# Reading a nanobody interface with GhoS

The target is GhoS, the endoribonuclease antitoxin of a type V toxin-antitoxin system from Enterobacterales.

Target sequence: MSDHDLKRYIVTLSYSDESLGDLQSLNSVMVSGGYTTTLHDDEGHSHELGTNSFGIISALEQHEIAEHAAGLADVALHRKAEVKISTLSEFLQAKP

Starting nanobody (numbered sequentially, as is the target): QVQLVETGGGLVQPGGSLRLSCTASGFTFSSSIMHWVRQAPGKGLEWLSGISGSSGGTFYADSVKGRFTISRDNAKNTLYLQMNSLQPDDTAVYFCAKIRRVESGYYSLYWGQGTQVTVSS

In silico complex, binder last:
């Protein structure tokens, strides 16, 4: 695989009736599935991703990352969840 | 119309091995990411592993890395989980699962009836 196949993805999950238990469960399951709560950019600077946002570096296609994250979220939350995927660059640009 | 049927569970001694199978129908298996999850007695669901449909990329929970291997045979619409070095803590009902679109932009897992794995000394 070449270097340009690797992307820094950010997965942001949205779901109804959010509780502290749901937040803790989601964090635990996402981390067990290989996601992180921080991600480094191309210059080595670390970024905290915030509540319900998780990072992964992967050569997989965006829809495959979305499906992986959706599976993990369902295990954690037992309800439907919206899955939004962006690159780290897109995520940082969209921050208010 | 979606059907997922897990087989291959059973009783095994600690340190033993089992291979689980999941036969899929009612959707395009070859393009779907597939997952294995389990539920131990009195516990919640635990995600174990996933495999992409197009690139063959695999994902594993830390608790099973090095012991479990996910694979698929797209020609047979079948998902596999090879489980080695089994311990009593691996006792659970094992489910294969796929992503289901519930509404535009919303997803959840669909899973089968499961297959019981019991690891007992």
């Amino acid at each position: 695989m070449s270097d340009h196949d690797l992307k820094r993805y950010i997965v942001t999950l949205s779901y109804s009736d959010e509780s502290l238990g749901d937040l803790q469960s989601l964090n635990s399951v996402m981390v067990s599935g290989g996601y992180t709560t921080t991600l480094h950019d191309d210059e080595g600077h670390s970024h905290e991703l915030g509540t319900n946002s998780f990072g992964i570096i992967s050569a997989l296609e965006q829809h495959e990352i979305a499906e992986h994250a959706a599976g993990l979220a369902d295990v954690a939350l037992h309800r439907k969840a919206e899955v939004k995927i962006s690159t780290l660059s897109e995520f940082l640009q969209a921050k208010p | 119309q979606v059907q997922l049927v897990e087989t291959g569970g059973g009783l095994v001694q600690p340190g033993g091995s089992l291979r689980l199978s999941c036969t899929a129908s009612g959707f395009t298996f070859s393009s779907s990411i597939m997952h294995w999850v389990r539920q131990a007695p009195g516990k919640g669901l635990e995600w174990l592993s996933g495999i992409s449909g197009s690139s063959g990329g695999t994902f594993y929970a830390d608790s099973v890395k090095g012991r479990f291997t996910i694979s698929r045979d797209n020609a047979k619409n079948t998902l596999y989980l090879q489980m080695n070095s089994l311990q009593p803590d691996d006792t659970a009902v094992y489910f294969c699962a796929k992503i289901r679109r519930v509404e535009s932009g919303y997803y959840s897992l669909y899973w089968g009836q499961g297959t019981q794995v019991t690891v007992s000394s």

Every structure here is a computed model, and every binding outcome is a prediction rather than a measurement.

## The CDR3 and CDR1 loops

Problem 1. The first trial makes E103Y in CDR3. The starting design, our first parent, has no reliable placement on the target, so no contacts can be assigned to its Glu103. What is the predicted verdict?

Solution. Detrimental, and the parent stays. The variant cannot be placed reliably either, so contacts cannot explain why an aromatic ring fares worse than the acid.

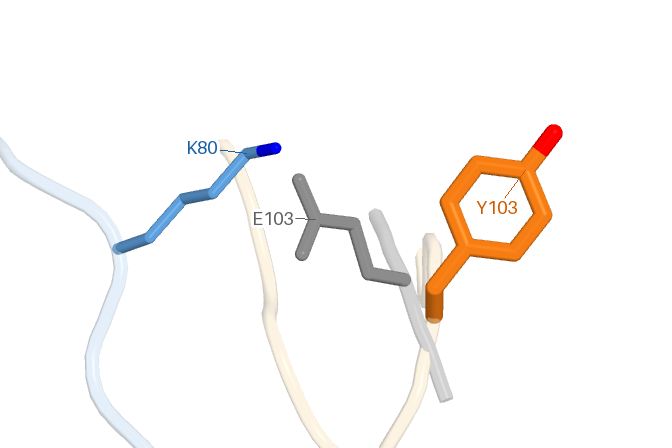
E103Y near target Lys80, with the old side chain gray, the new one orange and target residues blue. Throughout, dashed lines are the polar contacts of just the one model drawn; the description keeps to bonds found in a majority of the models.

Problem 2. I33F puts an aromatic ring in CDR1 in place of Ile33, whose contacts are likewise unknown. Does it improve predicted binding?

Solution. Yes, greatly, and it becomes the parent. The nanobody now takes a well-defined position, with Phe33 lying against target Glu67 and His68 and making a backbone hydrogen bond to Glu67. A broad, flat ring probably covers this stretch of helix better than a branched aliphatic group.

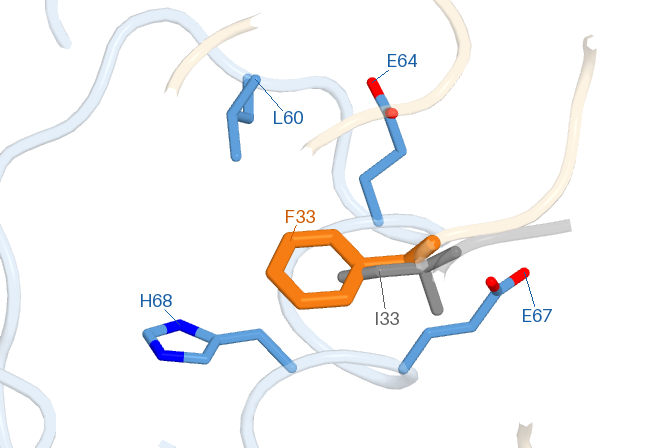
I33F with target Leu60, Glu64, Glu67 and His68.

## Along the target helix and its neighboring loop

Problem 3. In CDR2, Phe59 rests on target Leu60, in a loop, and His68, in the helix. Where is F59W predicted to land relative to the parent?

Solution. On par, so Phe59 stays. Trp59 touches the same residues, and binder His35 gains contact with target Gly71. The larger ring seems to fit without adding anything useful.

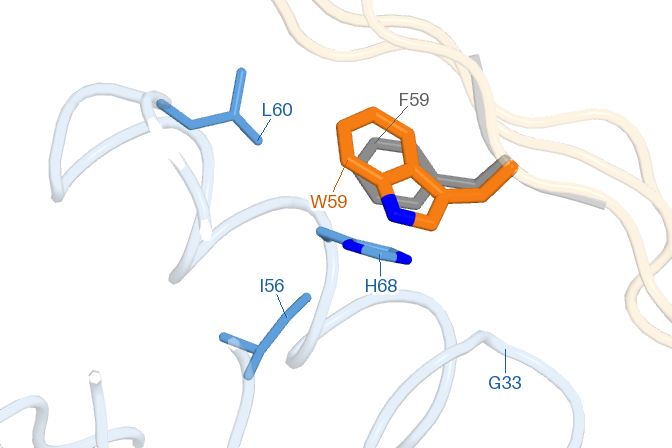
F59W with target Gly33, Ile56, Leu60 and His68.

Problem 4. Binder Ser52 touches target Leu60 and hydrogen-bonds to Glu64. In CDR3, Leu109 sits against target Gly71 and Asp74, with a backbone hydrogen bond to the latter. Does S52R/L109N enhance predicted binding?

Solution. No, it reduces it sharply, and both mutations are dropped. The model no longer settles on a clear binding mode. Arginine may crowd the serine's site, or asparagine may cover the helix poorly, but this trial cannot separate the two.

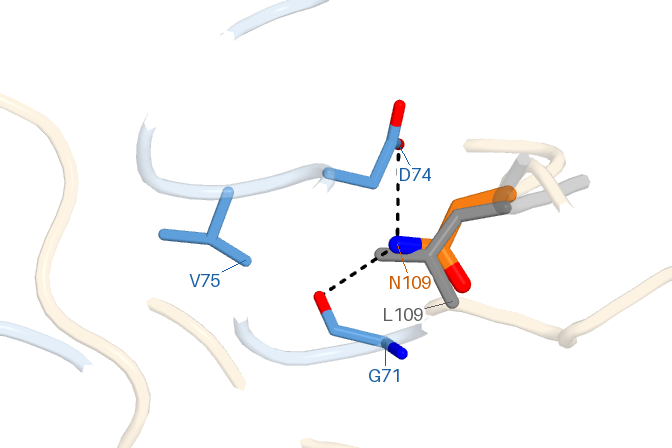
L109N with target Gly71, Asp74 and Val75.

Problem 5. F59H offers a smaller, more polar ring where binder Phe59 meets target Leu60 and His68. How does it stack up against the parent?

Solution. Behind it in predicted binding, so Phe59 remains. His59 touches target His68 but not Leu60. A plausible reading is that a polar side chain suits this partly hydrophobic patch poorly.

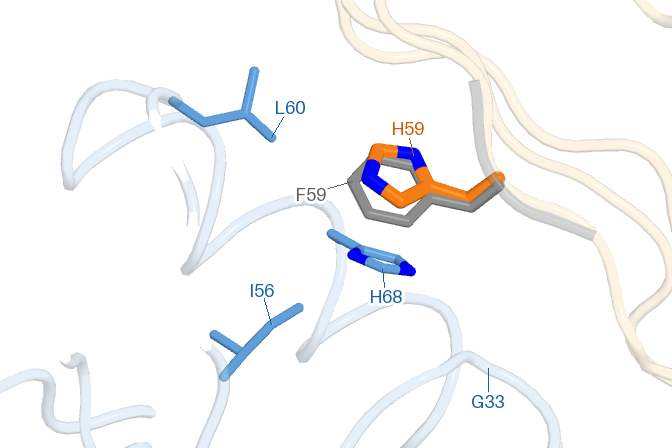
F59H with target Gly33, Ile56, Leu60 and His68.

Problem 6. Binder Phe33 lies on target Glu67 and His68, and F33K puts a positive charge in its place. What is the computed verdict?

Solution. Strongly detrimental, and the parent stands. The variant has no dependable docked position. Nearby target glutamates might look like partners for lysine, but opposite charge apparently cannot substitute for the ring's packing.

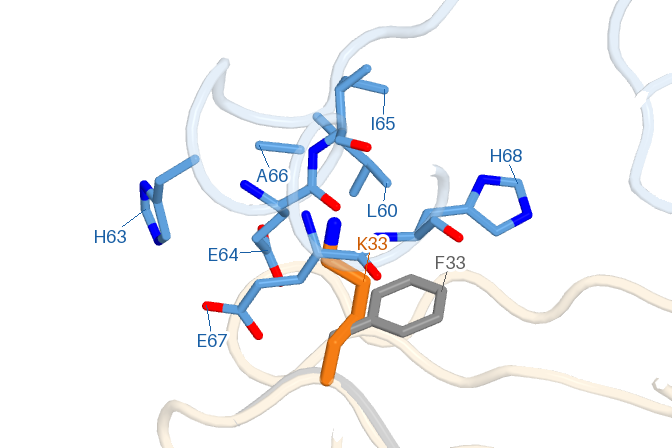
F33K laid onto the parent's pose, with target Leu60 and His63 through His68.

## CDR3 and the contacts around it

Problem 7. Binder Ser108 only grazes target Asp74. Is S108N expected to improve binding?

Solution. No, the prediction is neither better nor worse, and Ser108 is kept. Asn108 also just brushes target Asp74, which suggests that either small polar residue can serve at this edge.

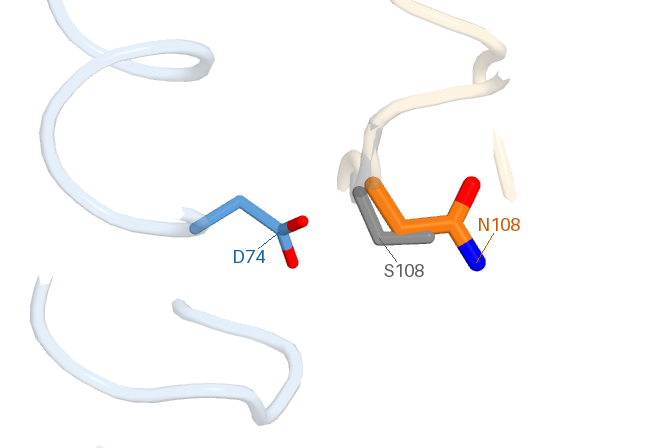
S108N beside target Asp74.

Problem 8. F33I/Y106K removes two binder rings: Phe33, on target Glu67 and His68, and Tyr106, which lies along target Lys80, Ala81 and Glu82. Where does the prediction put this variant?

Solution. Far below the parent, and neither mutation is kept. The complex becomes uncertain, as it is in the starting design with Ile33. Binder Lys106 might also repel target Lys80, but its share of the loss is unknown.

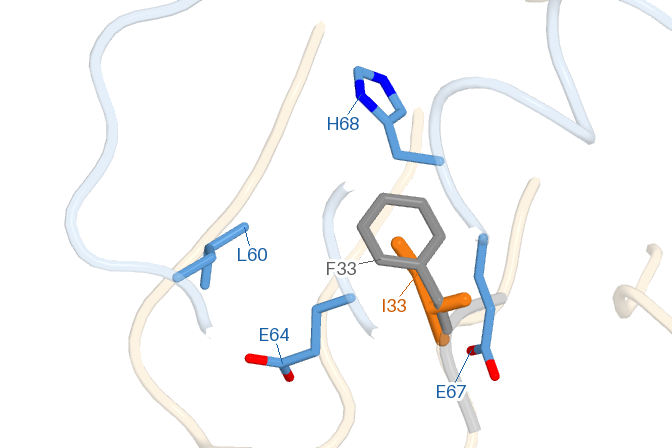
F33I with target Leu60, Glu64, Glu67 and His68.

Problem 9. Binder Leu109 contacts target Gly71 and Asp74, with a backbone hydrogen bond to Asp74. Does L109H enhance modeled binding?

Solution. No, it is essentially unaltered, and Leu109 stays. His109 touches and hydrogen-bonds to target Asp74. Elsewhere, binder Phe33 loses its packing against target Glu67, and binder Tyr107 loses its backbone hydrogen bond with target Ala81. The histidine's polar interaction may offset these losses; leucine, at least, appears replaceable here.

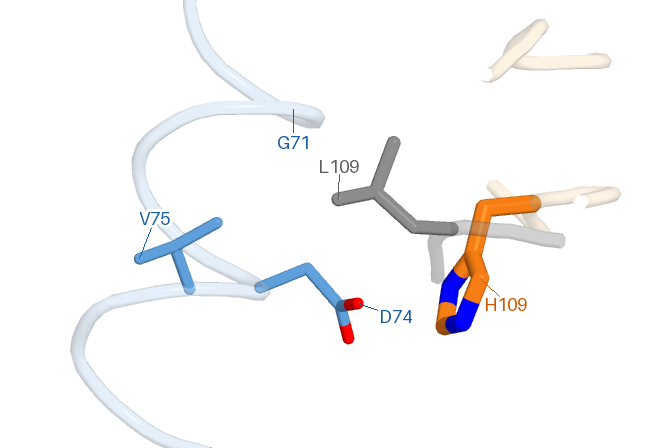
L109H with target Gly71, Asp74 and Val75.

## The helix face and CDR2

Problem 10. F59V trades the binder ring on target Leu60 and His68 for a short, branched side chain. How does it stack up in predicted binding?

Solution. Roughly level, so the parent is unchanged. Val59 keeps only target His68, while binder Phe33 gains contact with target Glu64 and framework Leu45 with target Val75. Valine and histidine both give up target Leu60, yet only histidine falls behind. Hydrophobic character therefore seems to matter more here than size or that particular contact.

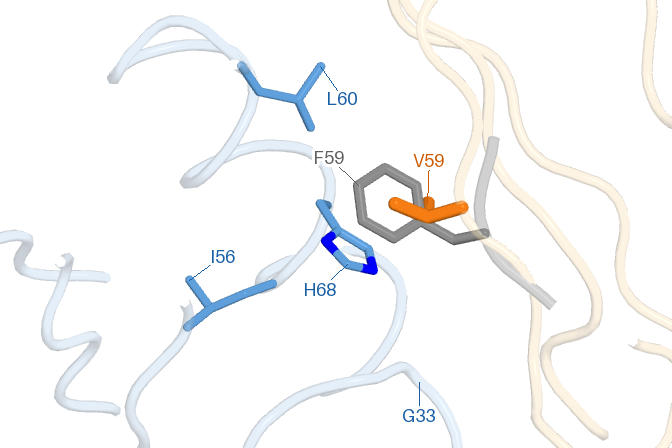
F59V with target Gly33, Ile56, Leu60 and His68.

Problem 11. Near the base of CDR3, Ile99 presses against target Glu67 and Ala70. I99V shortens it by one carbon. What is the predicted verdict?

Solution. Beneficial, and the new parent carries I33F/I99V. Val99 keeps the same partners, and binder His35 now reaches target Gly71. The smaller side chain may let the nanobody sit more snugly on the helix. However, F59W gains that same contact without benefit, so contacts alone do not explain the result.

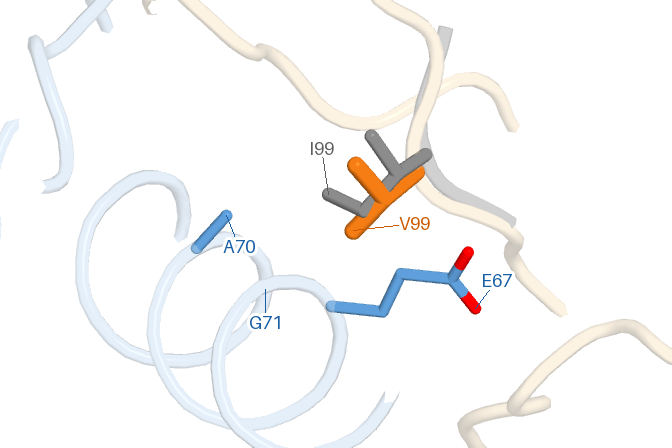
I99V with target Glu67, Ala70 and Gly71.

Problem 12. In this parent, binder Ser52 hydrogen-bonds to target Glu64. Does S52E represent an improvement in predicted binding?

Solution. No, a large regression, and Ser52 stays. Glu52 leans on target Leu60 without making the hydrogen bond, and the backbone link between binder Tyr107 and target Ala81 disappears. The likely trouble is a longer, negative side chain beside target Glu64. Bulk could also matter for the earlier arginine, though that variant has a second mutation.

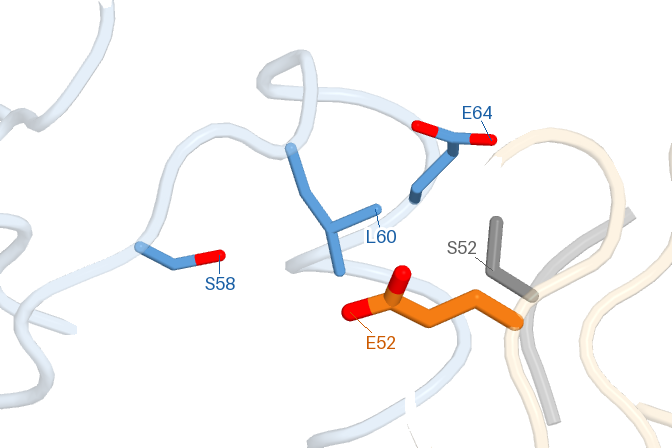
S52E with target Ser58, Leu60 and Glu64.

## Aromatic contacts on the strand and helix

Problem 13. Binder Tyr106 covers target Lys80, Ala81 and Glu82. Its neighbor Tyr107 touches target Ala70 and Val83 and pairs backbone to backbone with Ala81. Where is Y106N/Y107V predicted to land?

Solution. Far below the parent, so both tyrosines remain. Asn106 reaches only target Lys80, while Val107 touches target Ala70, Asp74 and Ala81 without the backbone pairing. The binder also loses Glu103's salt bridge to target Lys80, Gly105's backbone bond to target Val83 and Leu109's contact with target Gly71, although framework Val37 gains target Val75. The rings probably help hold CDR3 along the target strand, but neither is tested alone.

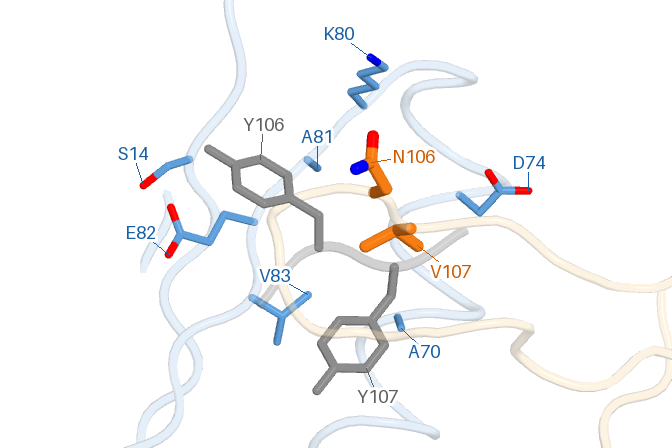
Y106N/Y107V with target Ser14, Ala70, Asp74 and Lys80 through Val83.

Problem 14. F33I now comes by itself, replacing the binder ring on target Glu67 and His68 in a parent that has Val99. Does it enhance predicted binding?

Solution. No, it reduces it greatly, and Phe33 is retained. Ile33 keeps the backbone hydrogen bond to target Glu67 but rests on Glu64 and His68. Binder His35 loses both its hydrogen bond to the backbone of target Glu67 and its contact with Gly71. The ring therefore seems both to cover the helix and to help seat a neighbor.

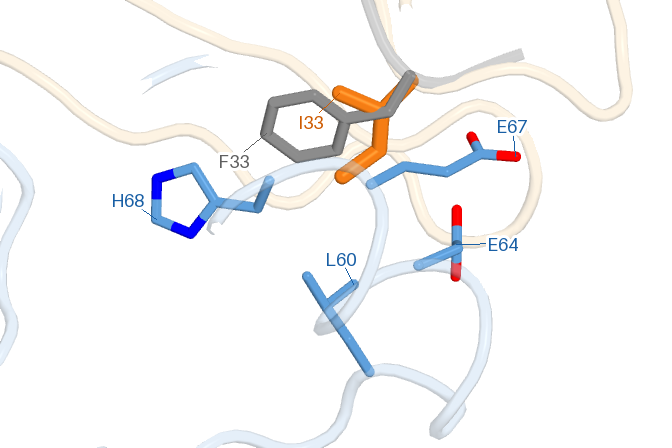
F33I with target Leu60, Glu64, Glu67 and His68.

## Around target Glu64 and Lys80

Problem 15. In CDR2, Ser54 makes side-chain and backbone hydrogen bonds to target Glu64. In CDR3, Val102 lies against target Lys80. How does S54N/V102D stack up against the parent?

Solution. Ahead of it in predicted binding, and both mutations are carried forward. Asn54 has no consistent target contact, whereas Asp102 forms a salt bridge with target Lys80, which binder Glu103 gives up. Binder Tyr106 gains a hydrogen bond to target Glu82, while those from binder Ser52 to target Glu64 and binder Gly105 to target Val83 are lost. A better-placed charge pair is a plausible cause, but neither mutation can be credited alone. The result also suggests that S52E suffers from more than a missing hydrogen bond.

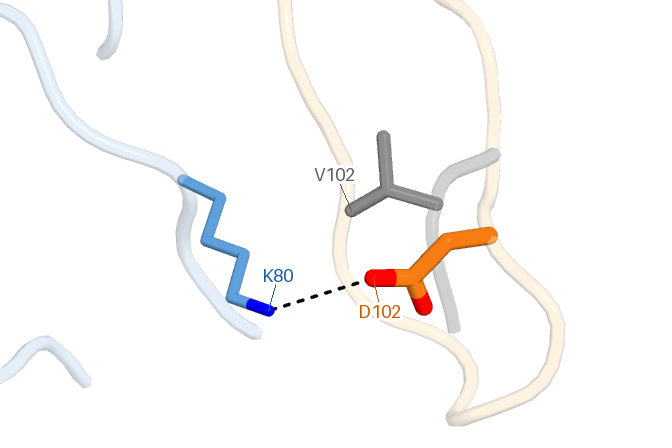
V102D beside target Lys80.

Problem 16. Binder Gly53 makes a backbone hydrogen bond to target Glu64, and G53K adds a long, positive side chain there. What is the computed verdict?

Solution. Neutral, so Gly53 stays. Lys53 keeps the backbone bond, lies against target Glu64 and forms a salt bridge with target Glu61. The cost of ordering and partly desolvating a flexible lysine may cancel what those contacts offer.

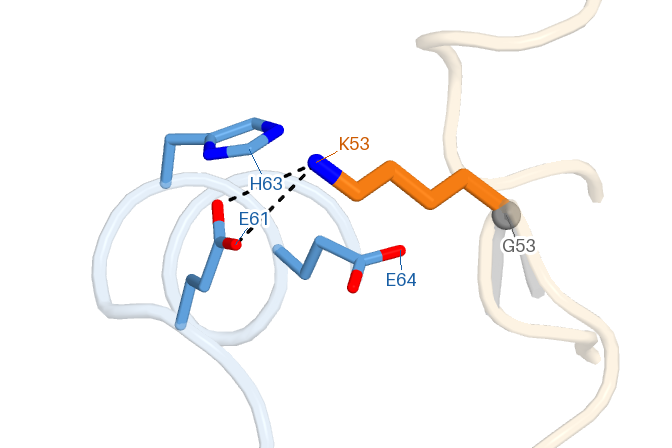
G53K with target Glu61, His63 and Glu64.

## The interface as a whole

The best design of the series carries I33F/S54N/I99V/V102D. It is predicted to bind far better than the starting design, through a confidently modeled interface.

Its sequence: QVQLVETGGGLVQPGGSLRLSCTASGFTFSSSFMHWVRQAPGKGLEWLSGISGNSGGTFYADSVKGRFTISRDNAKNTLYLQMNSLQPDDTAVYFCAKVRRDESGYYSLYWGQGTQVTVSS

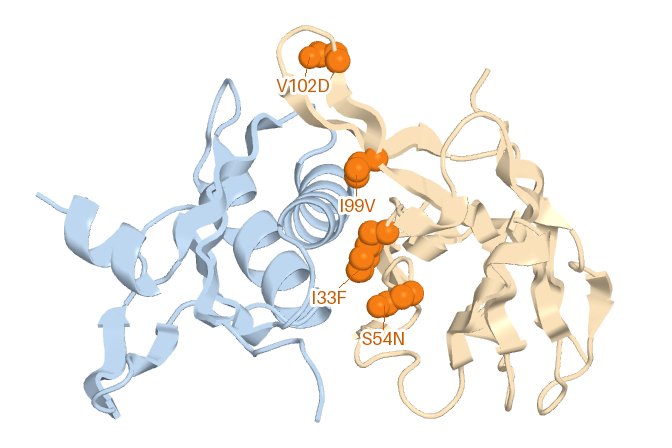
The final complex, with the target pale blue, the binder pale orange and side chains that differ from the start as orange spheres.

What, then, does GhoS want from a binder? On the helix, the predictions favor Phe33 against target Glu67 and His68, with binder His35 alongside and valine rather than isoleucine at binder position 99. Binder position 59 prefers a hydrophobic residue, with phenylalanine, tryptophan and valine about equal. Framework Trp47 touches target Gly33, Leu72 and Val75, though no trial tests it.

Along the strand, the predictions favor keeping binder Tyr106 and Tyr107 together, and an acid facing target Lys80, with Asp102 supported only in combination with Asn54. Binder positions 53, 108 and 109 allow some latitude, accepting lysine, asparagine and histidine respectively without gain.

In the binder, the predictions argue against isoleucine or lysine at 33, histidine at 59 and, from uncertain structures, tyrosine at 103. Position 52 is best left as a small serine: glutamate fares badly there, as does arginine when paired with L109N.